The target is a phosphoesterase.

Target sequence: MLIGIISDTHDRLEAIAKAVSKLNELKVEMVIHCGDFISPFVVRELGKLNCKLIGVFGNNDGDKYTLTQKFSSVGFQLHDGPHTIEIDGLRVLILHGYRSPEMTVNIAYKLAETGKYDIVAYGHTHKYDKQKIGDTLVLNPGEVCGYLTHMSTMMILDTKRMEVKKITL

Starting minibinder: GRQYEFTKEEIEQLADEFLKDNKYASFGELYNYMGKKYRDANNGIIDDENYEKFYLATKAYYAVYRERVKAERAQ

Folding the sequences together gives this model.
């Protein structure tokens, strides 16, 4: 199963449109969004995905009520993080982050150390990260917006091979 | 349908109502309050263009507000 993993889109509609176009071209079967959308009007571009999206709220996601309603109208689900899902038999934990970038990384790595998850996907730091801790993949797709790192990135996960490809937009 | 269009002054006054008691709030915390104010004024109905203007004006004000708070801490 091919899964797109994105985060930190920060209302940058041009970058979101490029990400959506690429995800549709690659025929991903689901998209995970690790938070910081930010406003409900981004659904104008995210709604063009040919697959479903599941996301968690980030620290900058205000008006969660309207975000949830707009995303639900296109068949997308938003949750308070941390949120656990099962995808293709894999236990996936999705979170955005908490407070500092350092604390966020420490939390993600400690959750991976529990051995309760096959994948821990997180955002917030805007820094691309791929680690293996025990049998758990810890993944941060970087930022779609590119504002902090000047790089717009995302991940494609192949769940059958457990392989992750970095896509630079 | 027609939506209530908040002026810049009204947006800043509403934001200050929240921020006076939540000086160090994140943008998300502020905008959760502001989004409710927009919805209440518009009977829960969102016109995307009007909402976007309200959002962007709030975001711009919050950036100015954060700089003021940062400057106060430096004193």

All structures and effects described here are model-based predictions, and none has been checked by experiment.

## Step 1: S26 and G35

With S26->D/G35->V in the binder, predicted affinity rose, and this design became the current lead. Loop residue S26 had only grazed the target's N59, whereas aspartate hydrogen-bonded to it. In helix 2, valine supplied the side chain that glycine lacked and rested against the target's D63. Either firmer contact could account for the gain.

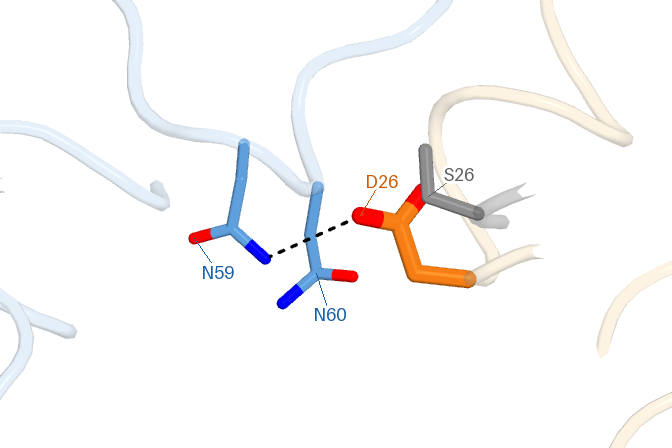
S26->D near target N59 and N60, with the old side chain gray, the new one orange and target residues blue. Only one of the repeated predictions is pictured each time, with dashes for its possible hydrogen bonds; the description keeps to bonds found in a majority of the models.

## Step 2: Y4 and K59

Y4->K/K59->R sent computed binding sharply down, and the lead stood. Binder position 4 had no lasting target contact with either residue. In helix 3, K59 had formed a salt bridge with the target's D11, but arginine only brushed H10, D11 and I38. The charge was conserved and the pairing lost, which may have been the cost in this setting.

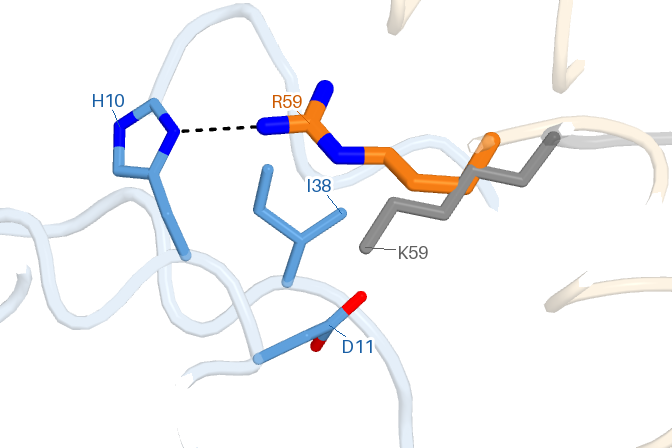
K59->R beside target H10, D11 and I38.

## Step 3: N32 and V35

N32->Q/V35->L scored far below the current lead and was dropped. Both mutations lengthened helix 2 side chains. Glutamine lay against the target's G62, which asparagine had scarcely reached, and leucine kept valine's contact with target D63. These contacts did not explain the loss, though extra bulk might fit poorly so close to the target's loop.

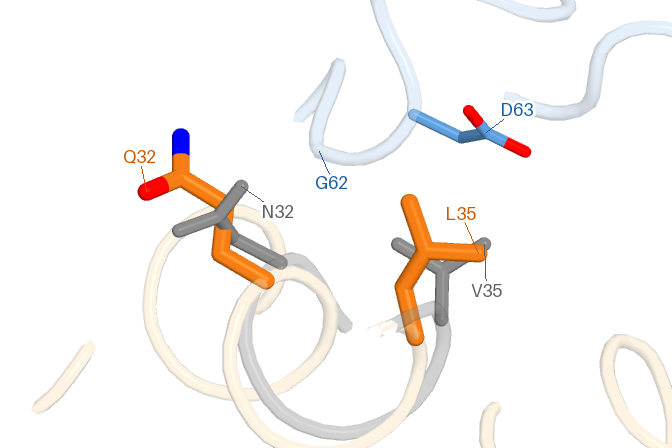
N32->Q/V35->L facing target G62 and D63.

## Step 4: I45 and E52

I45->T/E52->I was predicted to be tolerated, with essentially no change, and was not carried forward. In the binder's loop, threonine gave up slight contacts with the target's D63 and T66. In helix 3, isoleucine still leaned on target F41 but lost the glutamate's salt bridge to R44. That bridge seemed dispensable here, perhaps because a nonpolar side chain suited the aromatic ring.

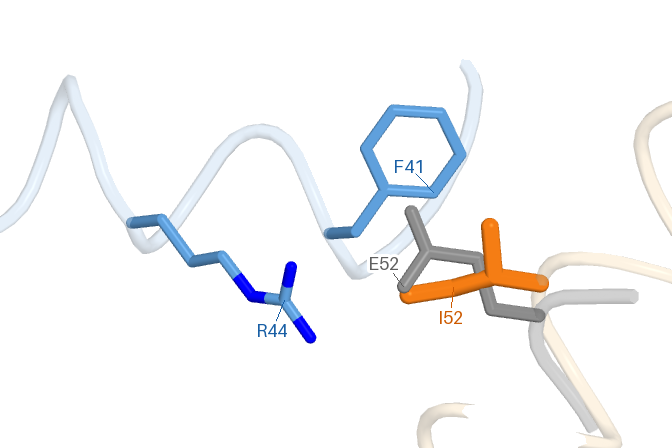
E52->I next to target F41 and R44.

## Step 5: K59 and A60

K59->R/A60->P was expected to enhance affinity and gave a new lead. The bridge to target D11 disappeared, and neither helix 3 residue held a steady target contact. Instead the binder shifted: its D26 settled against the target's N59, and the backbone of its F27 and G28 hydrogen-bonded to target N60.

Proline tends to bend a helix and may have encouraged this repositioning. K59->R had fared badly in step 2, but with a different partner, so proline's role remained an inference.

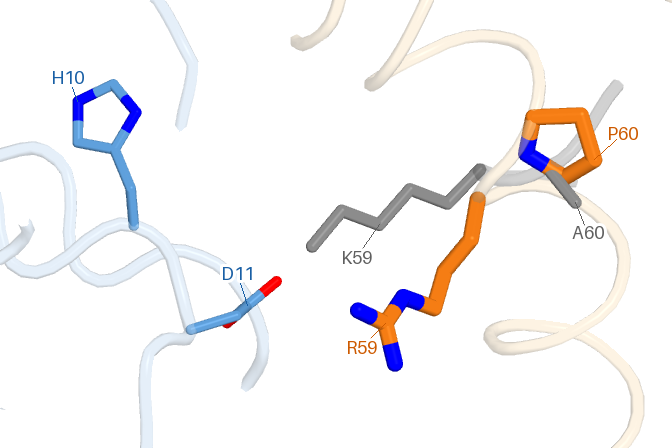
K59->R/A60->P with target H10 and D11.

## Step 6: G28 and R66

For G28->S/R66->K, predicted affinity fell steeply, and the lead was kept. The variant could not be placed reliably on the target. In the lead, G28 in helix 2 made a backbone hydrogen bond to target N60, while R66 in helix 3 lay against target Y147. Serine may have crowded that close approach, or lysine may have missed arginine's broad contact with the ring.

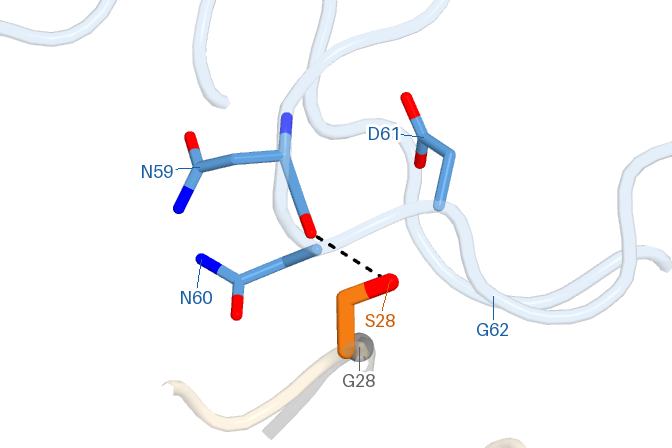
G28->S beside target N59, N60, D61 and G62.

## Step 7: D48 and Y65

D48->E/Y65->H was predicted to be severely damaging and was discarded. Its binding mode was uncertain, leaving only the lead's helix 3 contacts as a guide. D48 had formed a salt bridge with the target's K70, and binder Y65 had touched and hydrogen-bonded to target N60. Glutamate keeps the charge but extends it, while histidine falls short of tyrosine's hydroxyl, so either could have spoiled the geometry.

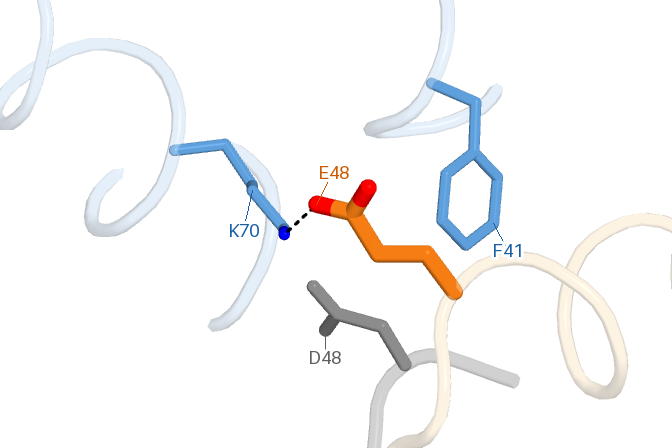
D48->E near target F41 and K70.

## Step 8: R39 and E52

Computed binding dropped far below the lead with R39->H/E52->Q, which was set aside. No dependable arrangement emerged. From helix 2, R39 had made a salt bridge to target D63 and a hydrogen bond to T66, both difficult for a shorter, mostly neutral histidine. Glutamine removed the charge that paired with target R44, but step 4 had tolerated losing that bridge, making position 39 the likelier cause.

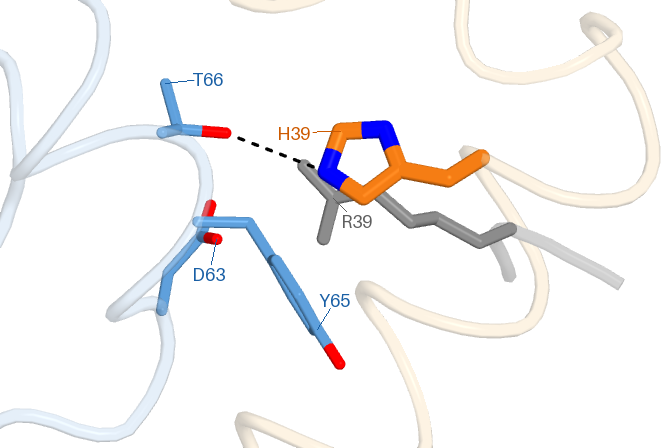
R39->H with target D63, Y65 and T66.

## Step 9: N32 and Y51

N32->T/Y51->M was expected to reduce affinity greatly, so the lead remained. The modelled placement was unreliable. In the lead, N32 hydrogen-bonded to the backbone of target G62, which shorter threonine might not reach. Y51 in helix 3 nestled among the target's P40, F41, D63 and T66 and hydrogen-bonded to D63. Methionine offers neither the ring nor the hydroxyl.

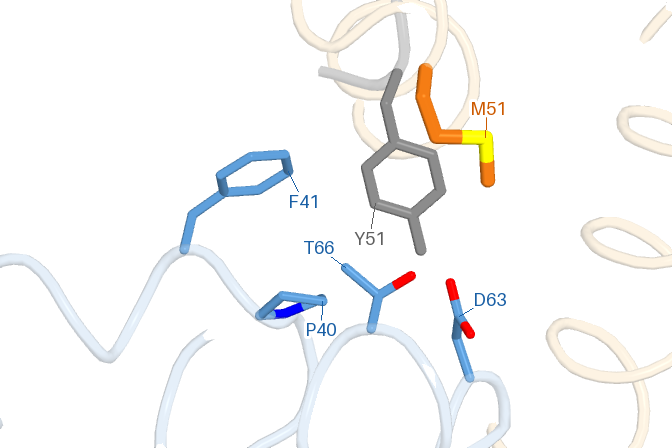
Y51->M, laid onto the earlier design's pose, among target P40, F41, D63 and T66.

## Step 10: Y4 and E67

Y4->K/E67->A was predicted to be advantageous and became the current lead. Neither the N-terminal loop position nor the helix 3 position touched the target steadily, before or after, so direct contacts did not explain the gain. Alanine favors helices, and both mutations made the binder's net charge more positive, so an indirect effect was possible. Evidently K4 was not harmful in every setting.

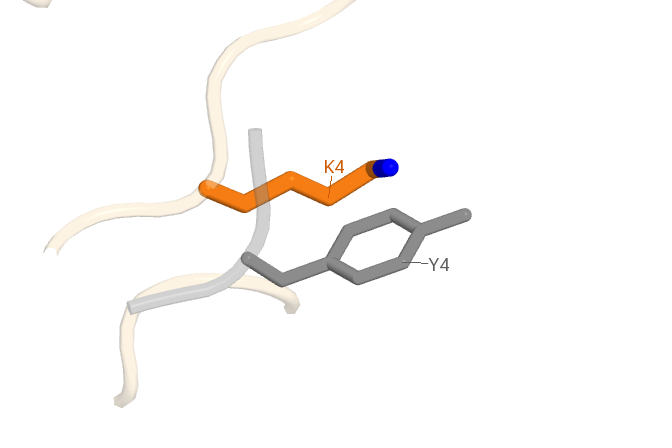
Y4->K, with no target residue close enough to be drawn.

## Step 11: Y51 and K70

With Y51->L/K70->Q, computed binding went down heavily, and the pair was rejected. The complex had no well-defined arrangement. Leucine is hydrophobic but cannot reproduce Y51's hydrogen bond to target D63. The binder's own K70, in helix 3, had hydrogen-bonded to target H150, which shorter glutamine may have failed to reach.

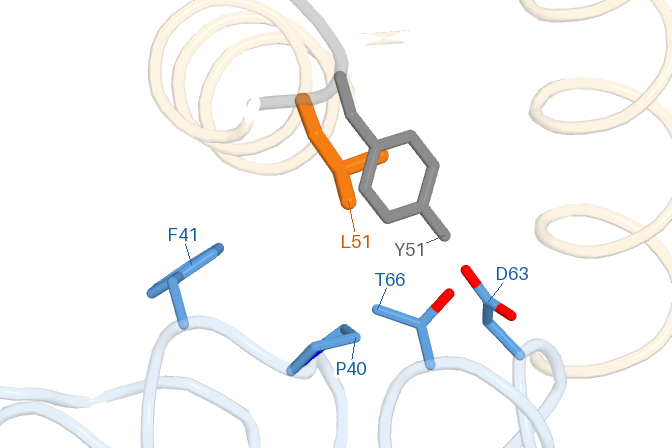
Y51->L amid target P40, F41, D63 and T66.

## Step 12: F27 and Y31

F27->L/Y31->F scored well below the lead and was not retained. Its position on the target was unresolved. Both helix 2 aromatics had rested on the target's I38, with Y31 also covering G62 and D63. Leucine removed one ring and phenylalanine the other's hydroxyl, suggesting that hydrophobic character alone was not enough for this pair.

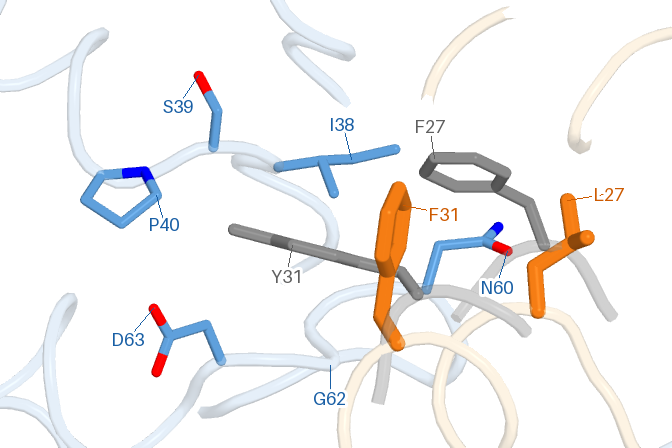
F27->L/Y31->F with target I38, S39, P40, N60, G62 and D63.

## Step 13: D48 and Y55

Predicted affinity fell a long way with D48->Y/Y55->A, leaving the lead unchanged. No trustworthy pose was obtained. Tyrosine at 48 removed the negative charge facing target K70. Further along helix 3, Y55 had lain against the target's D11 and S39 and hydrogen-bonded to D11, so alanine probably left a gap there.

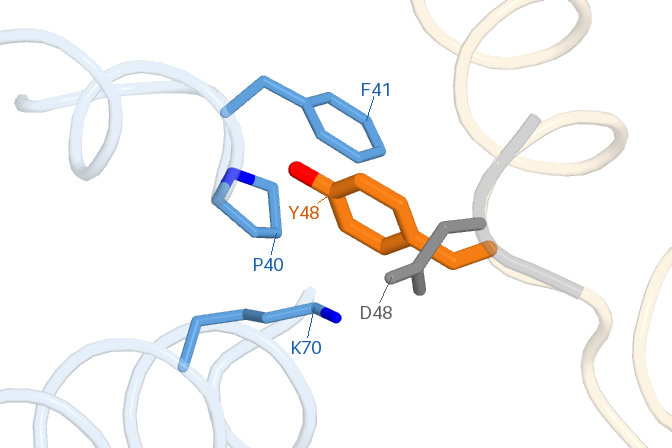
D48->Y, laid onto the earlier design's pose, near target P40, F41 and K70.

## Step 14: Y51 and R73

Y51->F/R73->A was predicted to be highly damaging and was not kept. Phenylalanine still touched target F41, but lost P40, T66 and the hydrogen bond to D63. Late in helix 3, R73 had reached the target's P101 and L148 and hydrogen-bonded to the backbone of H124 and T125; alanine kept none of this.

Hydrogen bonds from binder R39 to target T66 and from binder Y65 to target N59 also vanished. The interface had loosened at both ends, so the loss could not be assigned to one mutation.

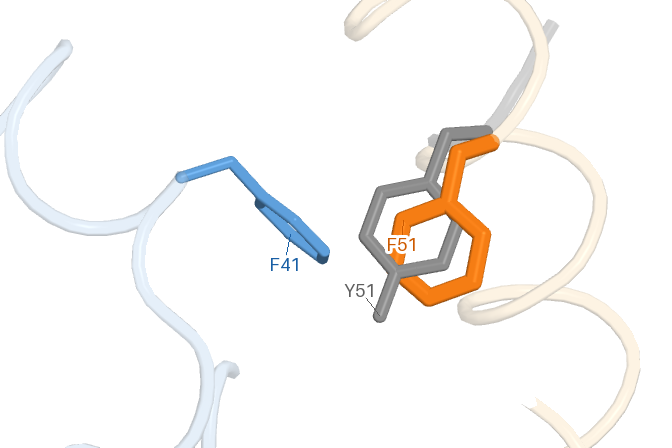
Y51->F beside target F41, with the old binder laid onto the new pose.

## Step 15: F27 and D48

F27->H/D48->P was expected to reduce affinity substantially, and the lead held. The variant's placement was doubtful. Histidine is more polar than phenylalanine and presumably suited the target's nonpolar I38 less well. Proline could not form the salt bridge to target K70 and may have altered the start of helix 3.

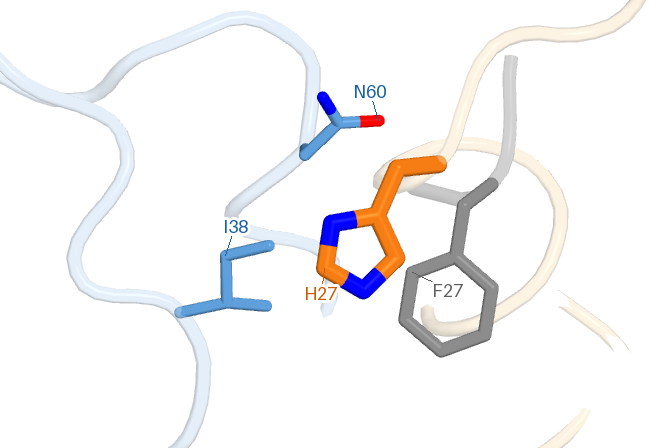
F27->H, laid onto the earlier design's pose, by target I38 and N60.

## Step 16: R39 and R59

R39->V/R59->K scored far below the current lead and was abandoned. No clear binding mode was found. Valine lacks the reach and charge with which R39 engaged the target's D63, Y65 and T66. In this lead, unlike that of step 5, R59 formed a salt bridge with target D11. Lysine had made that bridge in the starting design, so losing R39 seemed the more probable cause.

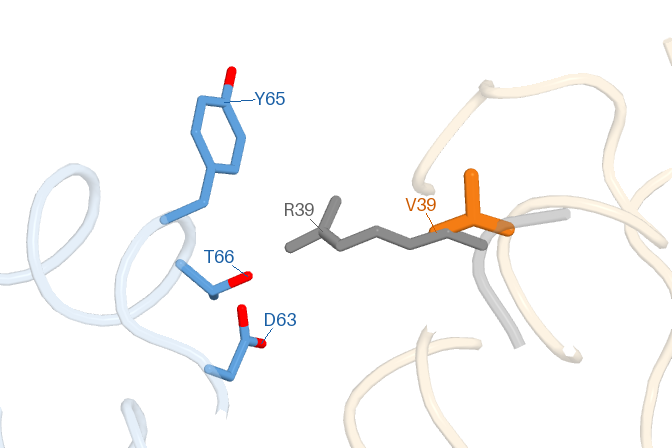
R39->V facing target D63, Y65 and T66.

## Step 17: G28 and E52

G28->D/E52->L brought a large fall in predicted affinity and was not adopted. The pose was again uncertain. Like serine in step 6, aspartate added a side chain where the binder's backbone met target N60. Leucine gave up the bridge to target R44, but isoleucine had been tolerated there earlier, which pointed tentatively to position 28.

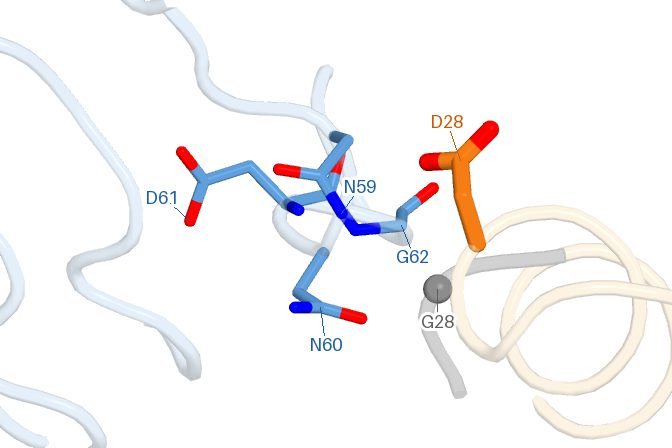
G28->D next to target N59, N60, D61 and G62.

## What the target wants

The best design was the lead from step 10, carrying Y4->K/S26->D/G35->V/K59->R/A60->P/E67->A. Its predicted binding was far better than the start's, and its interface was modelled with confidence.

Final sequence: GRQKEFTKEEIEQLADEFLKDNKYADFGELYNYMVKKYRDANNGIIDDENYEKFYLATRPYYAVYRARVKAERAQ

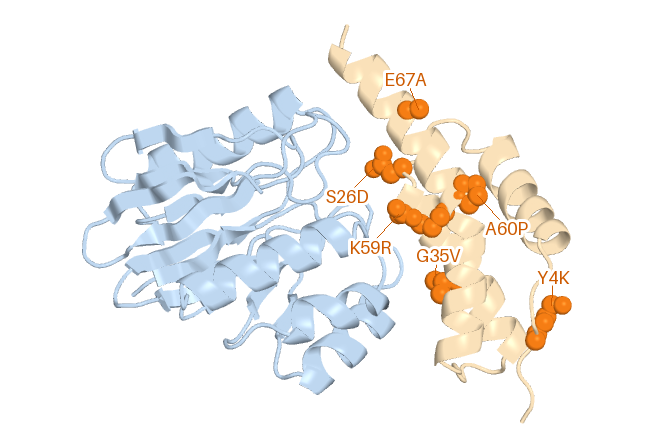
The final complex, with the target pale blue, the binder pale orange and side chains that differ from the start as orange spheres.

Because mutations came in pairs, individual preferences remain inferences. Around helix 2, the predictions favor aspartate at 26 for target N59, glycine at 28 for a close approach to N60, and aromatics at 27 and 31 over I38. They favor compact N32 and V35 against the target's G62 and D63, and a long, positive R39 to pair with D63.

Along helix 3, they favor tyrosines that both pack and hydrogen-bond: Y51 at target D63, Y55 at D11, Y65 at N59 and N60, and the unvaried Y62 at H10. Binder D48 and R59 supply opposite charges for target K70 and D11, while binder R66, K70 and R73 reach the target's Y147, H150 and H124/T125 backbone, respectively. P60 accompanied the favored pose, and position 52 appears able to contact target F41 without a charge.

The predictions argue against adding a side chain at 28, enlarging 32 and 35 together, shortening R39 or R73, removing the charge at 48, or stripping the interface aromatics of their rings or hydroxyls.